# Mutations in a minibinder against a bacterial HTH arsR-type domain-containing protein

Target, a bacterial HTH arsR-type domain-containing protein: MKRDIQKQNEEKLCFELAEFFKIFSDSTRIRILNLLKRQELSVGDIAEELKMHQSAISHQLRILKQSRLVKVRREGKNSFYSLDDEHIEIILQYGIDHINERGK

Starting binder: LNLSGASPEALDYLIRAIDSQYNTLEDFLEEQRRQREGATEEDLEDDRATEAMLASMEEVYGIALRARAALDQ

Computed backbone of the complex, before any changes:
């Protein structure tokens, strides 16, 4: 039995949007994102700034990377995290453009 | 954004997620504003990003509610 591909995509979009918005319910993840807006940082730097254990920060960064809100650059043994500006900007602009009826 | 083809279960999941997350993010914004005495340019930029996310949540919430209500017709 074939399914309507458009309906499957809309179904998946509901779950993806829900998971995306859930990312913003955690104050630790918001604090990490705000730090990364200003500069690229290692796990150790983020942990020191927020006064948290590196393992907790690494766990949160994994979640953020899986959601494509942050990206990682490896340089030797070190991993440096930064905000995925294109992804975040696209989602905000998509919501604004799609819904905003004024000025478009 | 069109969610009219999504199942009631998926729409309910999204509606509930936004309902709980919106209040959490709004509380975070309010607490950040309460804790500082003078807003720096960085503070204002962070607030604007948070407000944009709240607005996006609100718009998606309305779309999901309307799609969900249509299934009850």
């Amino acid at each position: 039995m074939k399914r309507d591909i458009q309906k499957q995509n809309e179904e998946k979009l509901c779950f993806e949007l829900a998971e995306f918005f859930k990312i913003f319910s955690d104050s630790t993840r918001i604090r990490i994102l705000n730090l990364l807006k200003r500069q690229e940082l290692s796990v150790g730097d983020i942990a020191e700034e927020l006064k948290m254990h590196q393992s907790a920060i690494s766990h949160q960064l994994r979640i953020l990377k899986q959601s494509r809100l942050v990206k990682v650059r490896r340089e030797g043994k070190n991993s440096f995290y930064s905000l995925d500006d294109e992804h975040i900007e696209i989602i905000l602009q998509y919501g604004i453009d799609h819904i905003n009826e004024r000025g478009k | 954004l069109n969610l009219s083809g999504a199942s009631p279960e998926a729409l309910d999941y999204l509606i509930r997620a936004i309902d709980s997350q919106y209040n959490t993010l709004e509380d975070f914004l309010e607490e950040q504003r309460r804790q500082r005495e003078g807003a720096t340019e960085e503070d204002l930029e962070d607030d604007r990003a948070t407000e944009a996310m709240l607005a996006s949540m609100e718009e998606v919430y309305g779309i999901a509610l309307r799609a969900r209500a249509a299934l009850d017709q």

All structures and effects on binding reported here came from computation, not experiment.

## 1. A10→F/F28→Q

In helix 1 of the starting binder, the first reference, A10 lay against target E11, C14 and F15, and F28 against target I30. The predicted effect was strongly unfavorable for binding. The mutant could not be placed reliably, leaving crowding at position 10 and lost hydrophobic contact at position 28 as possible causes.

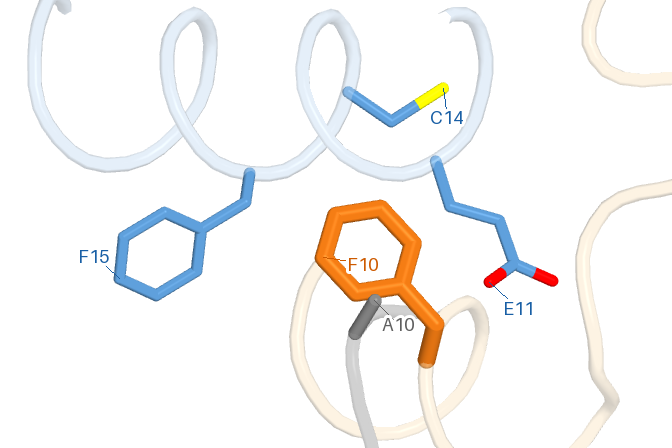
Binder A10→F beside target E11, C14 and F15, with the old side chain gray, the new one orange and target residues blue. Dashes in these pictures mark polar contacts in a single prediction; a bond that most other predictions lack is treated as absent in the text.

## 2. A10→G/M57→R

Binder A10 faced target E11, C14 and F15, while M57 in helix 2 touched target F21. With both mutations applied, predicted binding was greatly reduced. No dependable complex emerged. Glycine may have loosened the helix, or arginine may have brought charge into an aromatic patch.

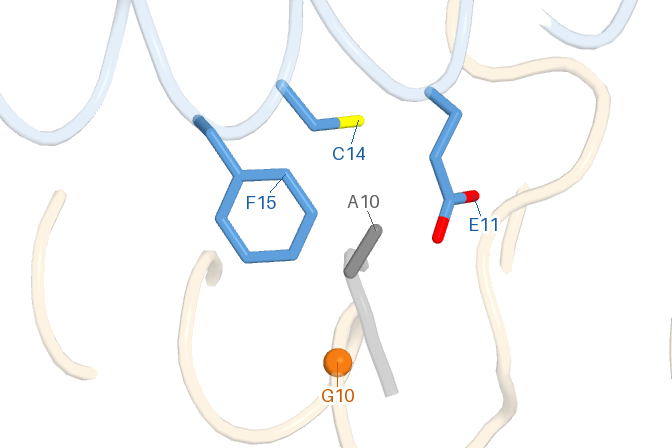
Binder A10→G, overlaid on the reference pose, beside target E11, C14 and F15.

## 3. Y13→T/M57→K

Binder Y13 in helix 1 contacted target F15 and A18 and hydrogen-bonded to E19 and K22; binder M57 met target F21. Recognition of the target was expected to deteriorate sharply. The binding geometry was uncertain, but threonine probably lacked tyrosine's reach, and lysine may have suited the nonpolar site poorly.

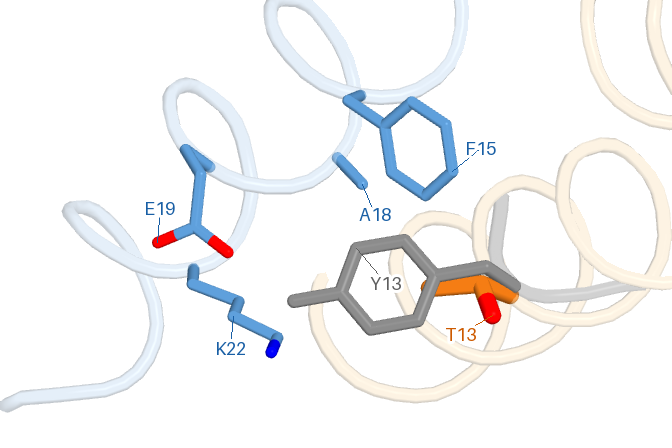
Binder Y13→T, overlaid on the reference pose, beside target F15, A18, E19 and K22.

## 4. A52→R/E59→R

In binder helix 2, A52 grazed target L92 and E59 rested on target I99. The modelled result was essentially no change in binding, and the reference was retained. R52 only brushed target E89 and L92, and R59 target Y94, suggesting that both positions were peripheral.

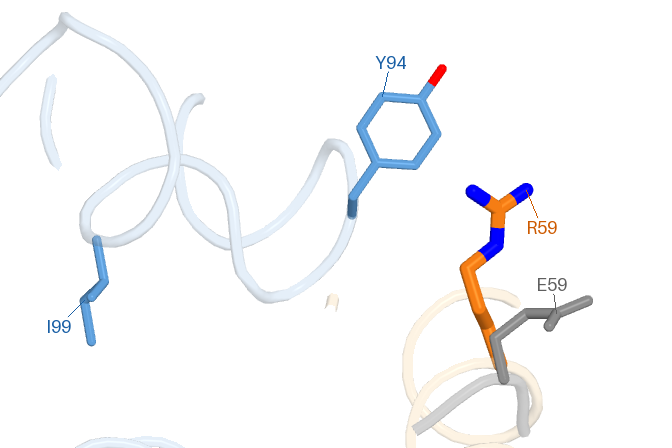
Binder E59→R beside target Y94 and I99.

## 5. M53→I/S56→F

In binder helix 2, M53 contacted target F20, F21 and F24, whereas S56 scarcely reached target F21 and G95. The computed effect was favorable for binding, and this mutant became the reference. I53 met target F20, F24 and L92, and F56 spread across target L17, F20, F21, I91, Y94 and G95. The ring plausibly filled a hydrophobic hollow left open by serine, although neither mutation was tested alone.

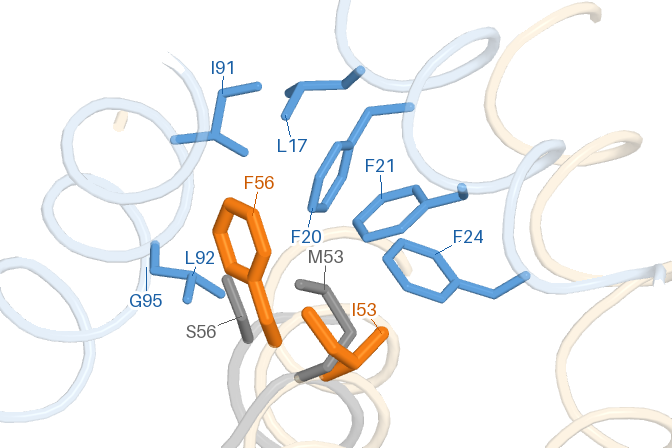
Binder M53→I/S56→F among target L17, F20, F21, F24, I91, L92 and G95.

## 6. G5→Q/A17→M/D46→W

Binder loop residue G5 made a backbone hydrogen bond to target E10, and A17 in helix 1 touched target A18 and K22. D46 in helix 2 contacted target N34 and formed salt bridges with K37 and R38. With these mutations applied, modelled binding fell steeply. Q5 added contacts with target Q6 and K7, and M17 kept alanine's partners, but W46 merely leaned on target K37. The lost salt bridges probably contributed, as perhaps did the loss of binder Y13's hydrogen bond to target K22.

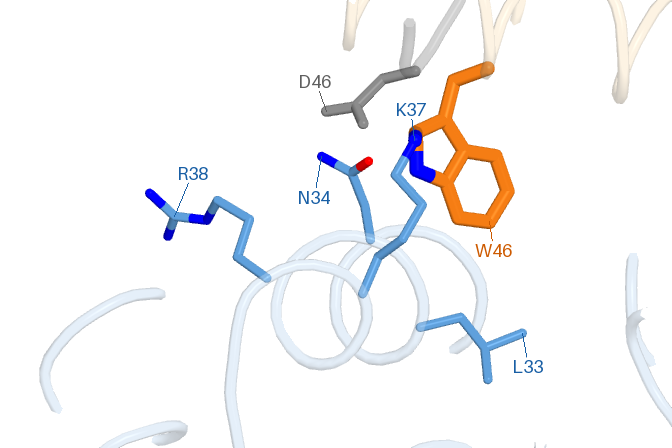
Binder D46→W beside target L33, N34, K37 and R38.

## 7. E42→D/D46→S

In binder helix 2, E42 formed a salt bridge with target R38, and D46 with target K37 and R38. Recognition was predicted to deteriorate. D42 preserved its bridge, whereas S46 offered only a hydrogen bond to target N34, implicating the missing charge at position 46.

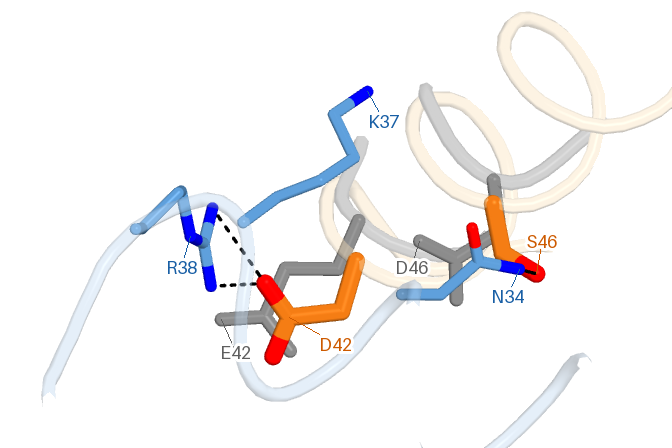
Binder E42→D/D46→S beside target N34, K37 and R38.

## 8. Q21→G/E59→S

Binder Q21 in helix 1 lay against target K22 and hydrogen-bonded to S25, while binder E59 skimmed target H98. The predicted result was an improvement in binding, and both mutations were carried forward. G21 and S59 made only glancing contacts, but binder T24 and M57 gained contact with target F24, and binder I63 with target H98. Although some other contacts lapsed, removing glutamine's bulk may have let the helices settle closer to the target.

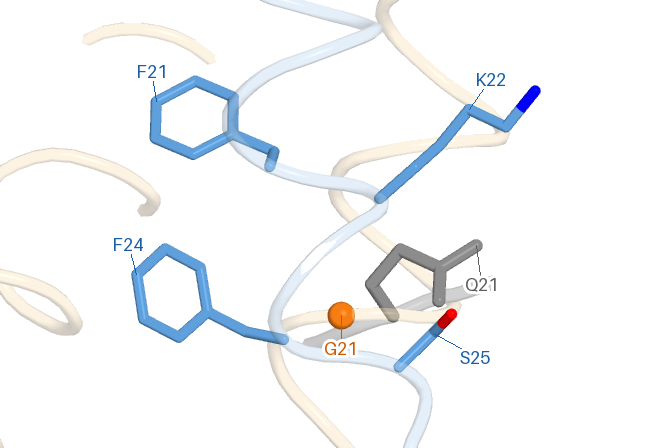
Binder Q21→G beside target F21, K22, F24 and S25.

## 9. A49→K/I53→M

In binder helix 2, A49 hardly reached target K37, and I53 now touched only target F24. The computed effect favored binding, making this mutant the reference. K49 and the restored M53 both reached target L92, and M53 also met target F20 and F24. Longer, flexible chains may have suited the adjusted interface, although isoleucine had served in an earlier background.

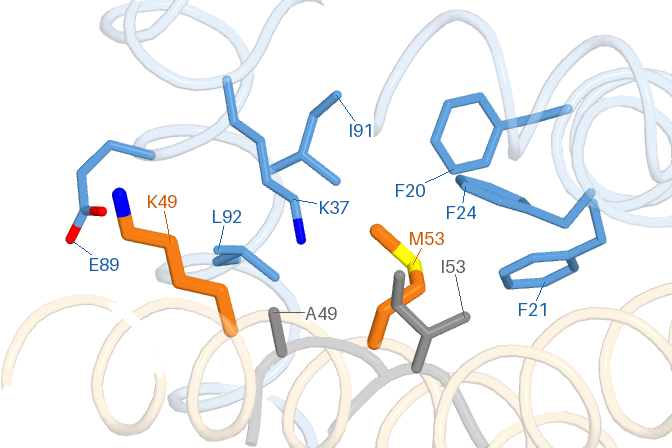
Binder A49→K/I53→M near target F20, F24, K37 and L92.

## 10. T24→F/M57→H

Binder T24 in helix 1 contacted target S25, S27 and I30, and M57 lay on target F21 and F24. With this pair applied, predicted binding was severely reduced. No trustworthy arrangement was obtained. Phenylalanine may have been too bulky, or histidine too polar and rigid to replace methionine.

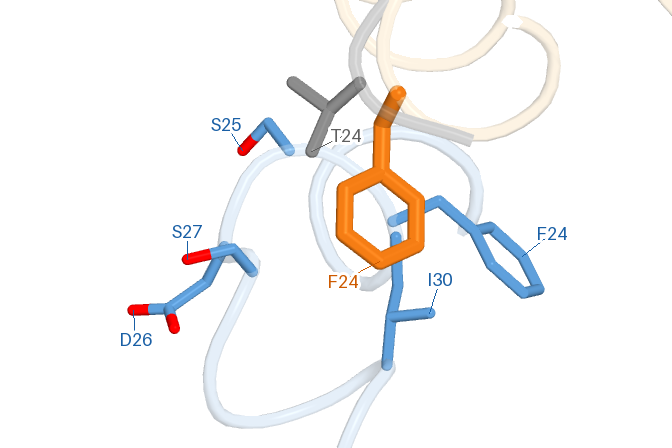
Binder T24→F, overlaid on the reference pose, near target F24, S25, S27 and I30.

## 11. L1→F/I63→V

The binder's N-terminal L1 touched target L13, L17 and H98, while I63 in helix 2 grazed target H98. Recognition was expected to continue largely unaltered, and the reference stood. F1 retained target L17 and H98, and V63 remained marginal, suggesting some tolerance for hydrophobic side chains of different sizes.

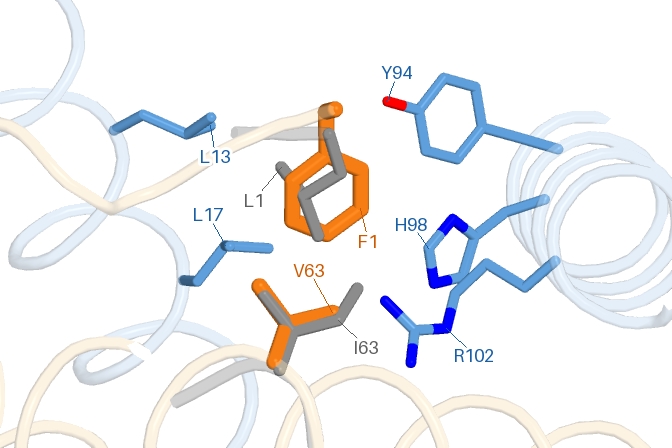
Binder L1→F/I63→V near target L13, L17, Y94, H98 and R102.

## 12. L3→I/A10→L/I15→M

Binder loop residue L3 contacted target L13 and C14. In helix 1, A10 met target C14 and F15, and I15 had no consistent target partner. The modelled result was improved binding, and all three mutations entered the reference. I3 kept the same partners, L10 lay on target E11 and F15, and M15 stayed off the interface. Binder N2, G5 and A6 gained interactions with target E10, K7 and E11, respectively, although binder S7 lost a hydrogen bond to target E11. A better-seated loop may explain the gain, which could not be assigned to one mutation.

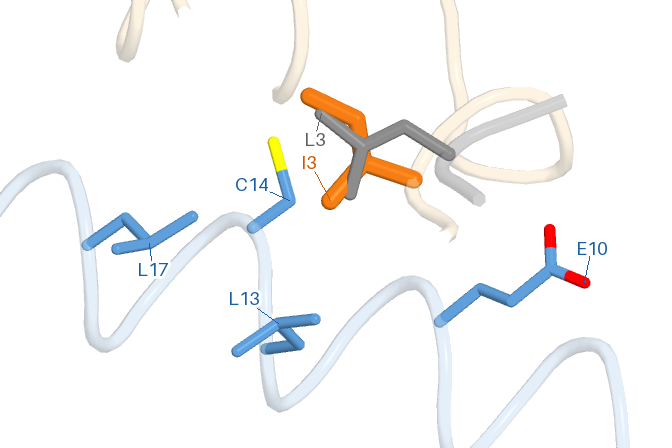
Binder L3→I beside target E10, L13, C14 and L17.

## 13. L14→I/R66→S

Binder L14 in helix 1 touched target C14, L17 and A18, and R66 in helix 2 sat near the similarly charged target R102. The predicted effect was neutral for binding, and neither mutation was kept. I14 preserved leucine's contacts and S66 made no lasting ones, suggesting that the charge repulsion had cost little.

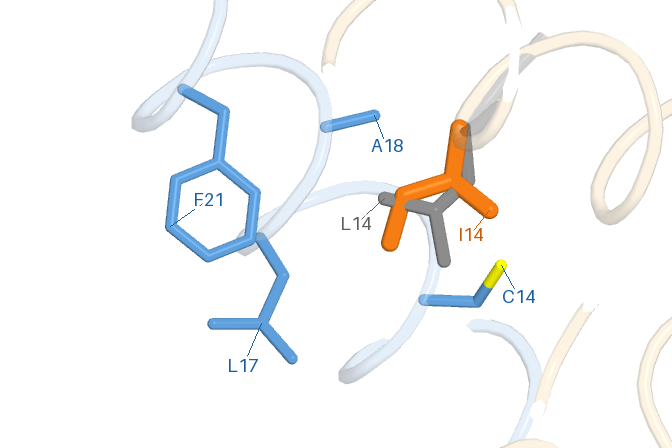
Binder L14→I beside target C14, L17, A18 and F21.

## 14. D46→Q/F56→H

Binder D46 paired with target K37 and R38, and F56 contacted target F21, Y94, G95 and H98. With both replaced, computed binding was greatly reduced. Q46 touched target K37 without a salt bridge, and H56 shifted to target L92 and I96. Losses of charge pairing and hydrophobic burial could both have contributed.

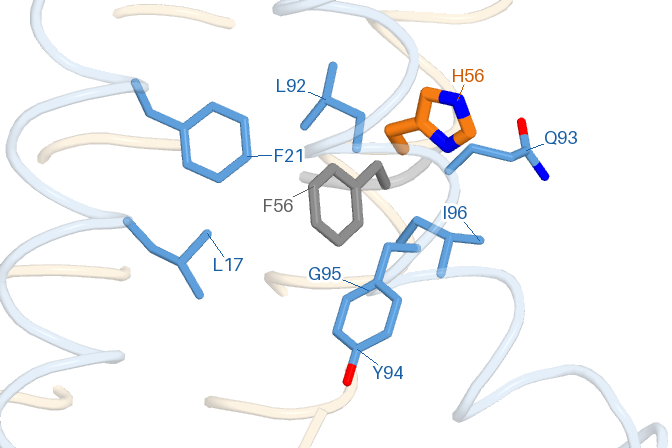
Binder F56→H near target F21, L92, Y94, G95 and I96.

## 15. L11→F/E31→R

In binder helix 1, L11 brushed target C14, and E31 had no persistent target contact. Recognition was predicted to deteriorate sharply. Neither new residue engaged the target, so direct contacts did not explain the result. Binder L1 lost target L17 and H98, and G5 its hydrogen bond to target K7, suggesting an indirect disturbance of the loop.

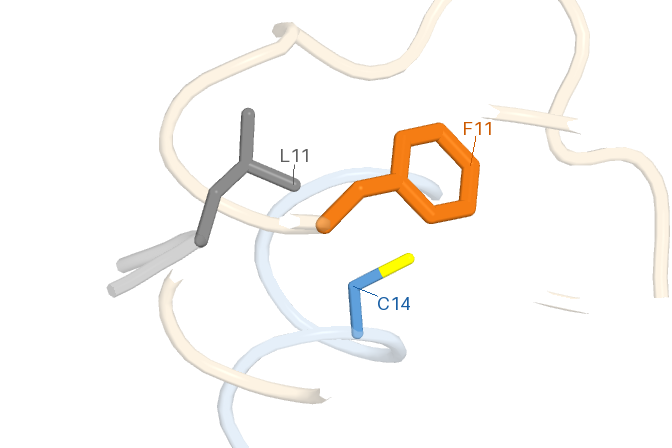
Binder L11→F near target C14.

## 16. F28→M/R66→E

Binder F28 rested on target I30 and N34, and R66 lay near target R102. The expected result was weaker binding, and the reference was retained. E66 formed a salt bridge with target R102, but M28 kept only target I30. Binder D46 also lost its bridge to target K37, and S7 its backbone hydrogen bond to target E11. These losses apparently outweighed the new charge pair.

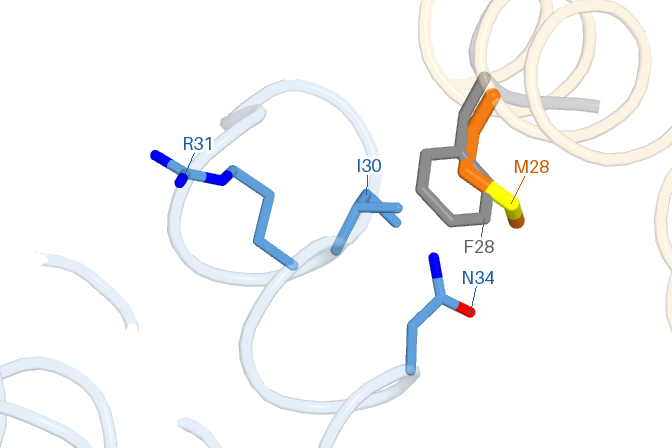
Binder F28→M beside target I30, R31 and N34.

## Final design and target preferences

Mutant 12 was the best overall, with predicted binding far better than that of the starting binder. Its net mutations were L3→I/A10→L/I15→M/Q21→G/A49→K/S56→F/E59→S.

Final binder: LNISGASPELLDYLMRAIDSGYNTLEDFLEEQRRQREGATEEDLEDDRKTEAMLAFMESVYGIALRARAALDQ

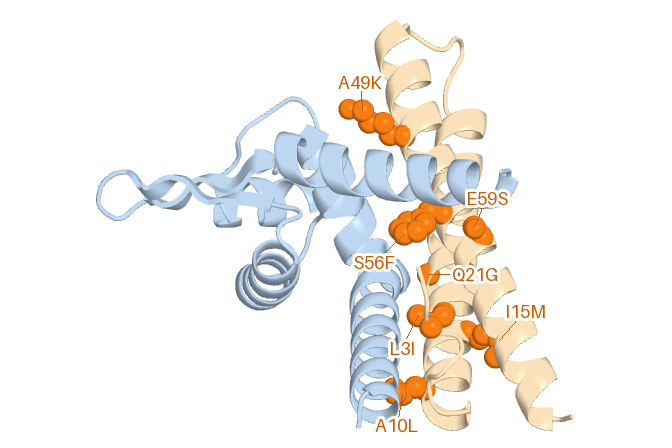
The final complex, with the target pale blue, the binder pale orange and side chains differing from the start as orange spheres.

The predictions favored a hydrophobic center, with binder M53, F56 and M57 covering target F20, F21, F24 and the surface around G95. Beside it, they favored acidic residues at binder positions 42 and 46, facing target K37 and R38. In helix 1, the preferred design placed aliphatic residues at positions 10 and 14, Y13 within hydrogen-bonding reach of target E19 and K22, small residues at 21 and 24, and F28 on target I30. Its N-terminal loop lay along target K7 to C14, while binder positions 52, 59 and 63 appeared more tolerant.

Because mutations were always combined, individual contributions remained inferences. With that caveat, the predictions argued against polar or charged replacements for binder F56 and M57, removal of the charge at position 46, loss of the rings at 13 and 28, and changes that unseated the N-terminal loop.